Biochemist: The target is an MD-2-related lipid-recognition domain-containing protein from Entelegynae.

Target sequence: MFSAVILSTILMSQAWALKYTDCGSKTGKILNVQVTGCEETDVCEFKRGEKYNYDVSFESLKDTETLKTVIHGIIGGVALPFPVQNPNACEHSAIECPLQSGQTYNYGYEIEVRRAYPALQANVKWELKDDNNEDVVCVLIPVKVV

Starting minibinder sequence: SVQDMSDEELIKEIEKKVKKLKKKYPEYADVIEKLAKLLRKKYKKADKKSKNVLLLLAYSALSNADNGNLEVLDFVIEMMKMMN

Computed backbone of the complex, before any changes:
Amino acid sequence: MFSAVILSTILMSQAWALKYTDCGSKTGKILNVQVTGCEETDVCEFKRGEKYNYDVSFESLKDTETLKTVIHGIIGGVALPFPVQNPNACEHSAIECPLQSGQTYNYGYEIEVRRAYPALQANVKWELKDDNNEDVVCVLIPVKVV
Amino acid sequence: SVQDMSDEELIKEIEKKVKKLKKKYPEYADVIEKLAKLLRKKYKKADKKSKNVLLLLAYSALSNADNGNLEVLDFVIEMMKMMN
């Protein structure tokens, strides 16, 4: 009974891991990336009118007083900035700034896919920028808006 | 797939949709023309990749408008303004 429960848990966890690309994390190290409500392994399907949660766990490799969220949609290699309601990442989730080198943090952001968004396939680039405007985290997720 | 269309094919389809939609939704004719004018302005100055993306955005906006989703027009206009 104990072995069967453990095996089931492990298989379910591995079956829905999100694929992402590290696009240039420099002052941090990505540990885990999840988009709750989207378990697509190749392309994450965002339905217009729905909400999704983005979560990234990372280790900070450098002290920083501030952390800024920057989001771009990349279509055909062209980056389009997306507005961020509150770009101060220190006010999100359990992140307590300043960040300290060697410490682990979790950043969460609620994505609202508005009906006004065009139905295209794009790569979404999620950046967390430090005091020097360098990437603590750079995550690239292929997305299809439907 | 729209992403398999040549720029020339996209231009022809965009022109056809602009004409159709101005007639179908006369109350949106000004915003449709605003989109078309902005596309022409940005297209002249854009590099090859940006030219294709501008056409894809315009085609997507007009296709959604043709299906009754008119709010996409304003959003795509703002996206195009952010392109260099």

Structural biologist: Every structure and binding effect we discuss is a computed prediction, not a measurement.

Biochemist: The first candidate swaps the binder's lysine 49 to methionine and methionine 79 to glutamate. What happens?

Structural biologist: It is predicted to diminish binding, so the starting design stays. Originally, Met79 in helix 4 rests against target Phe82 and Pro118, while Lys49 in helix 3 grazes target Gly76 and Val78. The candidate cannot be placed reliably on the target. A charge probably suits the nonpolar patch around position 79 poorly, though either swap could be responsible.

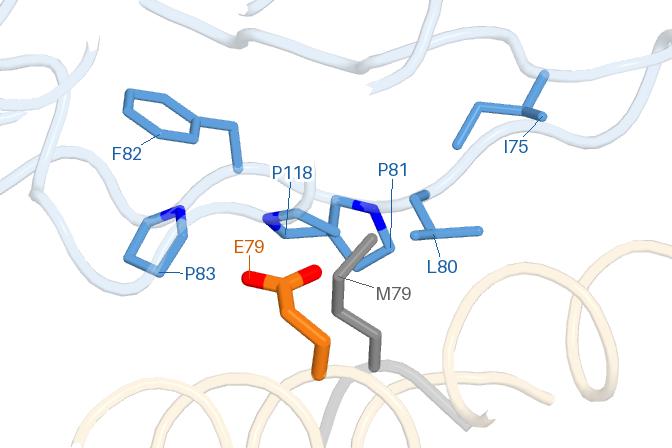
Methionine 79 to glutamate near target Phe82 and Pro118, with the old side chain gray, the new one orange and target residues blue. Dashes in these pictures mark polar contacts in a single prediction; the text follows the consensus of the predictions, so the two can differ.

Biochemist: What about valine 2 to proline with valine 72 to threonine?

Structural biologist: The pair is predicted to boost binding greatly, giving the best design so far. In helix 4, Thr72 keeps valine's contact with target Ala116 and adds a hydrogen bond to its backbone. Loop residue 2, previously without a lasting contact, now brushes target Leu120, and binder Leu56 settles against that leucine. Adding a hydroxyl while keeping valine's shape plausibly helps, but its effect isn't isolated.

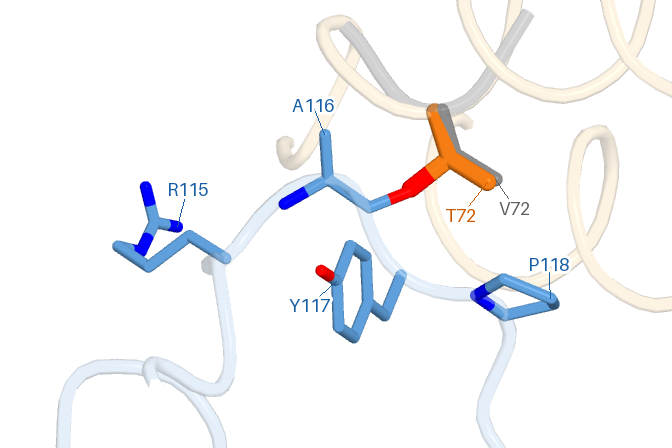
Valine 72 to threonine, with target Ala116 and Pro118.

Biochemist: And serine 63 to aspartate, glutamate 71 to serine and methionine 82 to lysine?

Structural biologist: Together they are predicted to boost binding, and all carry forward. Their own contacts don't explain why: position 63 still has no stable partner, 71 still meets target Ala116, and 82 still skims target Pro81. Elsewhere, binder Leu57 gains contact with target Leu80.

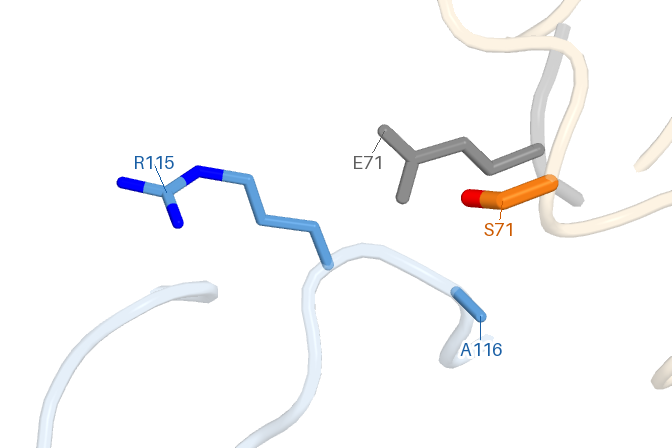
Glutamate 71 to serine beside target Arg115 and Ala116.

Biochemist: How do glutamine 3 to glutamate, serine 60 to isoleucine and threonine 72 to proline fare?

Structural biologist: They are predicted to diminish binding sharply and are dropped. The old residues hydrogen-bond to the target backbone at Gln121, Ala119 and Ala116, respectively. All those bonds disappear, as does the one from binder Asn69 to target Arg115. Proline may also distort helix 4.

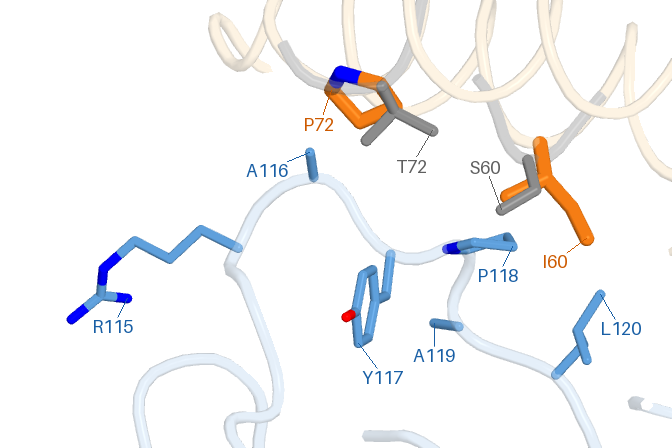
Serine 60 to isoleucine and threonine 72 to proline, with target Arg115 through Leu120.

Biochemist: What comes of asparagine 64 to aspartate and methionine 83 to valine?

Structural biologist: This candidate is predicted to boost binding and becomes the best design so far. In helix 3, position 64 trades a hydrogen bond with target Arg48 for a salt bridge, a plausible source of the gain. Val83 only grazes target Val78 and Leu80, where methionine lay against Leu80. Binder Val76 and Lys82 now pack against target Pro118 and Pro81, respectively, although binder Leu57 loses target Leu80, and binder Ser60 loses target Pro118 and Ala119.

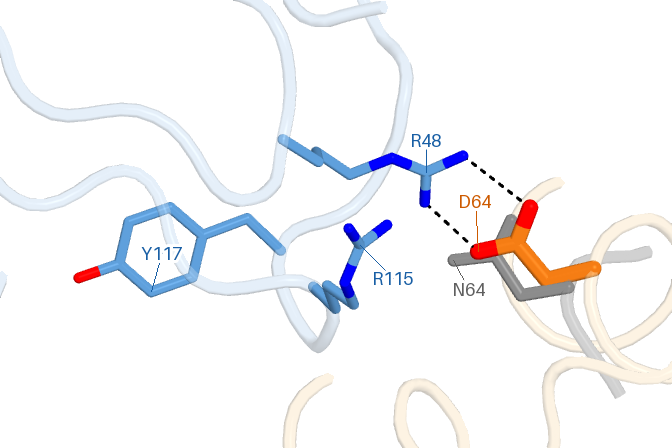
Asparagine 64 to aspartate, with target Arg48, Arg115 and Tyr117.

Biochemist: Suppose we swap valine 53 to alanine and serine 60 to leucine?

Structural biologist: Predicted binding is about the same, so neither is kept. Both sit in helix 3. The smaller Ala53 holds target Val78 but loses Ile75, while the larger Leu60 reaches target Pro118 as well as Leu120. Loss and gain may cancel.

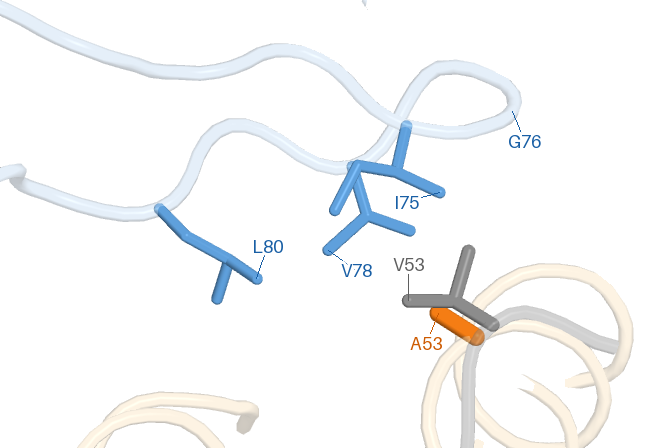
Valine 53 to alanine near target Ile75 and Val78.

Biochemist: What about lysine 49 to tyrosine, serine 60 to phenylalanine and lysine 82 to leucine?

Structural biologist: That combination is predicted to diminish binding and is set aside. Tyr49 has a looser hold than lysine on target Val78, while Leu82 keeps target Pro81. Phe60 touches target Ala119 and Leu120, but binder Gln3 and Leu56 lose that leucine, suggesting that the ring crowds its neighbors.

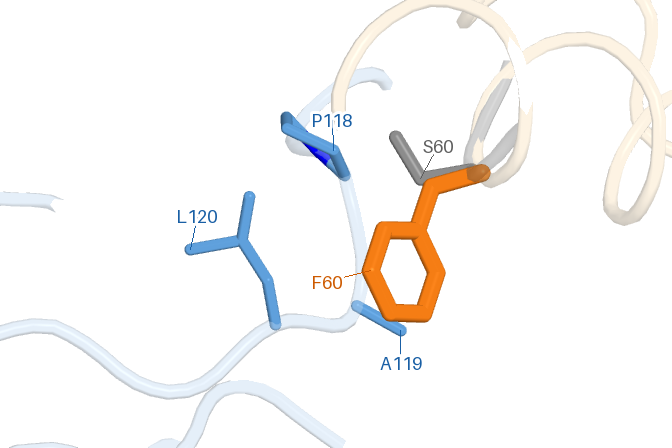
Serine 60 to phenylalanine, with target Pro118, Ala119 and Leu120.

Biochemist: And valine 53 to lysine, asparagine 69 to tryptophan and valine 83 to tyrosine?

Structural biologist: These are predicted to diminish binding greatly, and none is retained. No trustworthy bound arrangement emerges, so the new contacts are unknown. Lysine puts a charge where valine meets the nonpolar target Ile75 and Val78, tryptophan replaces a loop residue bonded to the backbone of target Arg115, and tyrosine adds bulk near target Leu80. Any could contribute.

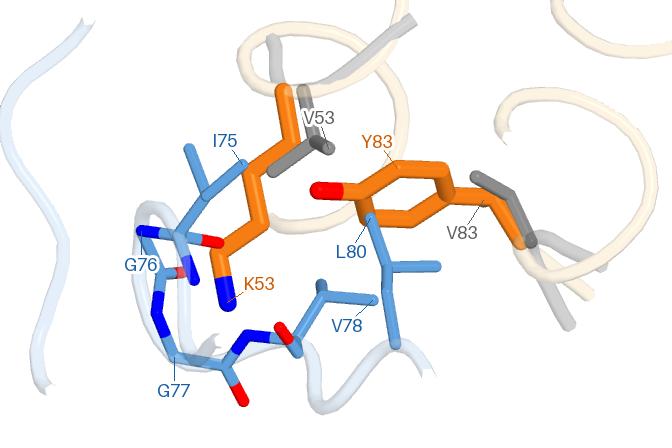
Valine 53 to lysine and valine 83 to tyrosine, overlaid on the earlier design's pose near target Ile75, Val78 and Leu80.

Biochemist: What do leucine 56 to isoleucine and serine 71 to glutamate do?

Structural biologist: They leave predicted binding essentially unchanged, and the best design so far stands. Ile56 still meets target Leu120, and Glu71 still meets target Ala116. Since glutamate returns without evident cost, serine probably doesn't account for the earlier gain by itself.

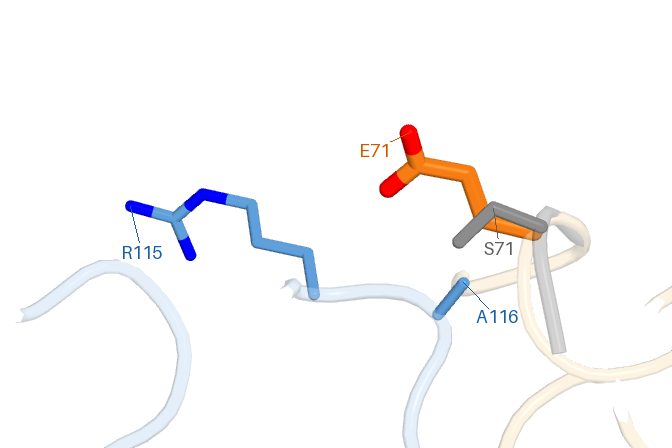
Serine 71 to glutamate beside target Arg115 and Ala116.

Biochemist: How about valine 53 to isoleucine with serine 71 to tryptophan?

Structural biologist: This pair is predicted to diminish binding steeply and is discarded. Ile53 preserves the contacts with target Ile75 and Val78. Trp71 keeps target Ala116, leans on Arg115 and bonds to its backbone, but binder Asn69 loses its own bond there. The large ring may displace a more useful interaction.

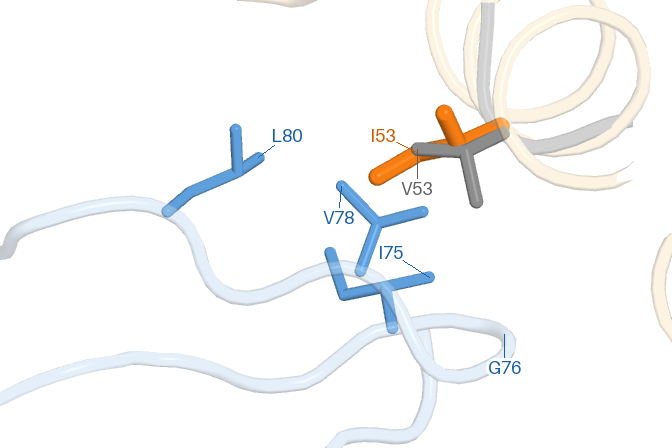
Valine 53 to isoleucine, with target Ile75, Val78 and Leu80.

Biochemist: And leucine 56 to valine with serine 71 to lysine?

Structural biologist: Binding is predicted to hold steady, so neither is adopted. Val56 still reaches target Leu120, and Lys71 lies against target Ala116 as serine does. Position 71 apparently accepts either charge.

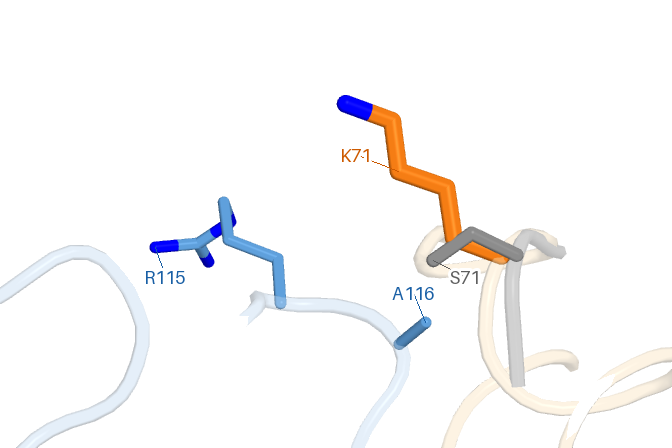
Serine 71 to lysine near target Arg115 and Ala116.

Biochemist: What follows from glutamine 3 to glutamate and phenylalanine 75 to tyrosine?

Structural biologist: Little changes in predicted binding, and the best design so far remains. Glu3 loses target Leu120 but keeps the backbone bond to target Gln121. In helix 4, Tyr75 covers target Ala116, Tyr117 and Pro118 just as phenylalanine does, so either ring seems to serve.

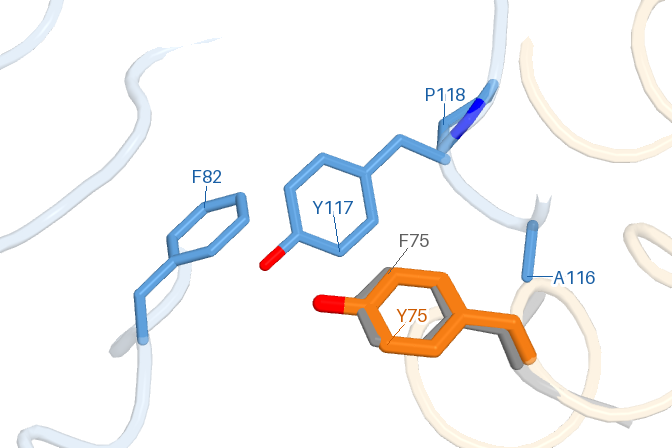
Phenylalanine 75 to tyrosine, with target Ala116, Tyr117 and Pro118.

Biochemist: What about serine 50 to glutamine and phenylalanine 75 to glycine?

Structural biologist: They are predicted to diminish binding and go no further. Position 50 skims target Val78 either way. Gly75, however, loses target Tyr117 and Pro118 and scarcely reaches Ala116, while binder Asn69 and Ser71 lose their contacts too. The missing ring is the likelier cause, and glycine may also loosen the helix.

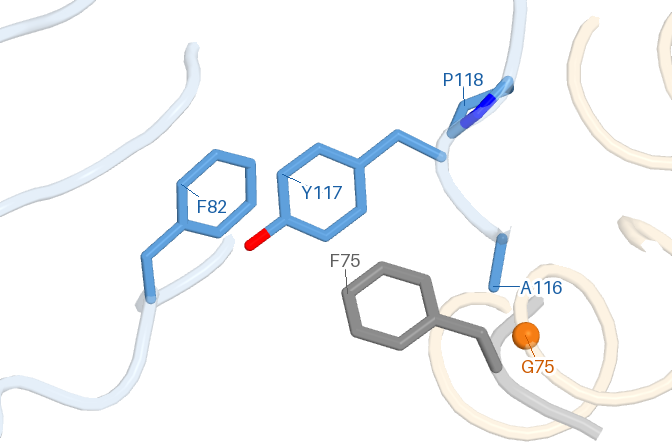
Phenylalanine 75 to glycine near target Ala116, Tyr117 and Pro118.

Biochemist: How does serine 60 to glycine fare with methionine 79 to isoleucine?

Structural biologist: The candidate is predicted to diminish binding by a wide margin, so it is dropped. Gly60 gives up serine's contact with target Leu120. Ile79 retains target Leu80 but loses Phe82 and Pro118, perhaps because a branched side chain lacks methionine's flexible reach. The two effects can't be separated.

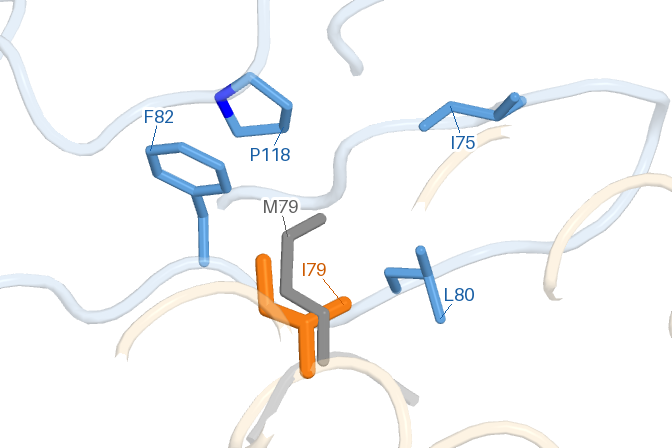
Methionine 79 to isoleucine, with target Leu80, Phe82 and Pro118.

Biochemist: And lysine 49 to glycine with aspartate 64 to asparagine?

Structural biologist: These swaps are predicted to diminish binding severely and aren't kept. They remove the side chain lying on target Val78 and the charge paired with target Arg48, and the binder's placement becomes uncertain. Earlier designs dock with Asn64, so the lost salt bridge is probably not the whole explanation.

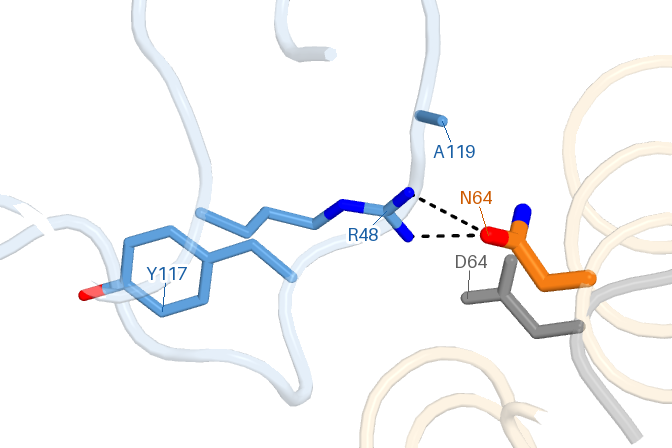
Aspartate 64 to asparagine, with target Arg48, Tyr117 and Ala119.

Biochemist: What happens with glutamine 3 to isoleucine and serine 50 to aspartate?

Structural biologist: They are predicted to diminish binding strongly, and neither carries forward. Ile3 loses glutamine's contacts with target Leu120 and Gln121, including the backbone bond, while Asp50 still just brushes target Val78. Binder Leu56 and Asn69 lose their partners, binder Lys49 gains target Gly76 and Gly77, and binder Ser71 bonds to target Arg115. Releasing the loop may let the interface shift.

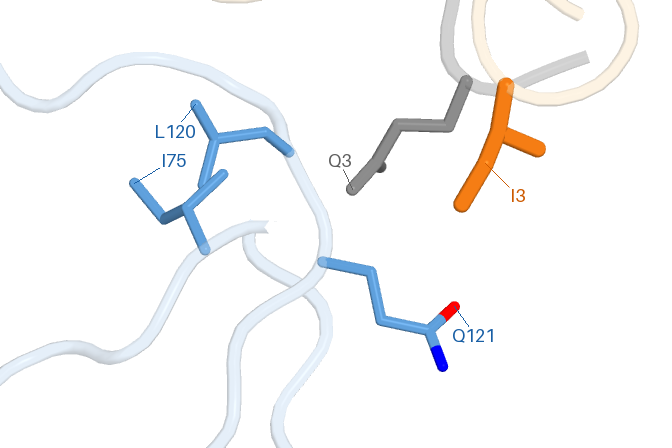
Glutamine 3 to isoleucine near target Leu120 and Gln121.

Biochemist: What about proline 2 to isoleucine with serine 71 to glutamate?

Structural biologist: Predicted binding stays roughly level, so neither is taken up. Ile2 sits more fully against target Leu120 than proline does, and Glu71 keeps target Ala116. The added packing brings no evident benefit.

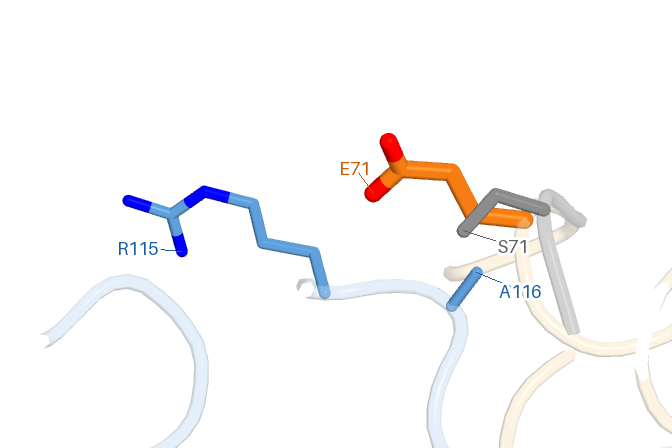
Serine 71 to glutamate, with target Arg115 and Ala116.

Biochemist: Which design is best overall?

Structural biologist: The one combining valine 2 to proline, serine 63 to aspartate, asparagine 64 to aspartate, glutamate 71 to serine, valine 72 to threonine, methionine 82 to lysine and methionine 83 to valine. Together these are predicted to boost binding greatly over the start, with a confidently modelled interface.

Its sequence: SPQDMSDEELIKEIEKKVKKLKKKYPEYADVIEKLAKLLRKKYKKADKKSKNVLLLLAYSALDDADNGNLSTLDFVIEMMKKVN

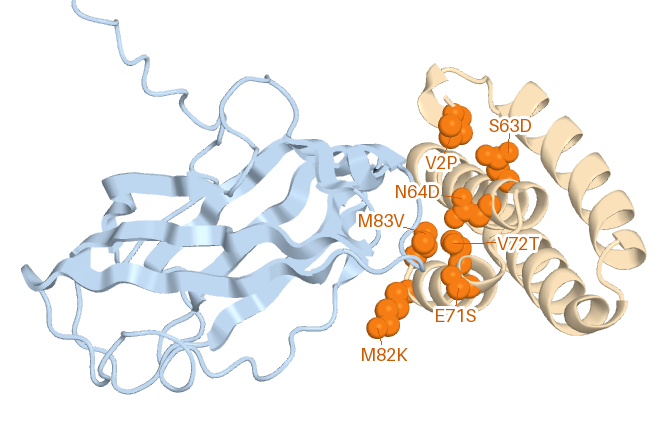
The whole final complex, with the target pale blue, the binder pale orange and side chains that differ from the start as orange spheres.

Biochemist: So what does this target want from a binder?

Structural biologist: The predictions favor nonpolar packing supported by a few polar anchors, though swaps come in groups, so individual preferences are inferences. For packing, they favor an aromatic ring at binder position 75 over target Ala116 through Pro118, methionine at 79 reaching target Phe82, and a nonpolar residue at 53 facing target Ile75 and Val78. An aliphatic residue at 56 and serine at 60 meet target Leu120, while binder Lys49, Val76 and Lys82 cover target Val78, Pro118 and Pro81, respectively.

The favored anchors are binder Asp64 opposite target Arg48, and binder Gln3 and Asn69 bonding to the target backbone at Gln121 and Arg115. Threonine is favored at 72, although its backbone bond isn't evident in the final complex. Position 71 tolerates serine, glutamate or lysine.

The predictions argue against charges at 53 or 79, large rings at 60, 69 or 71, proline at 72, isoleucine at 3 or 79, and glycine in place of helical side chains that touch the target.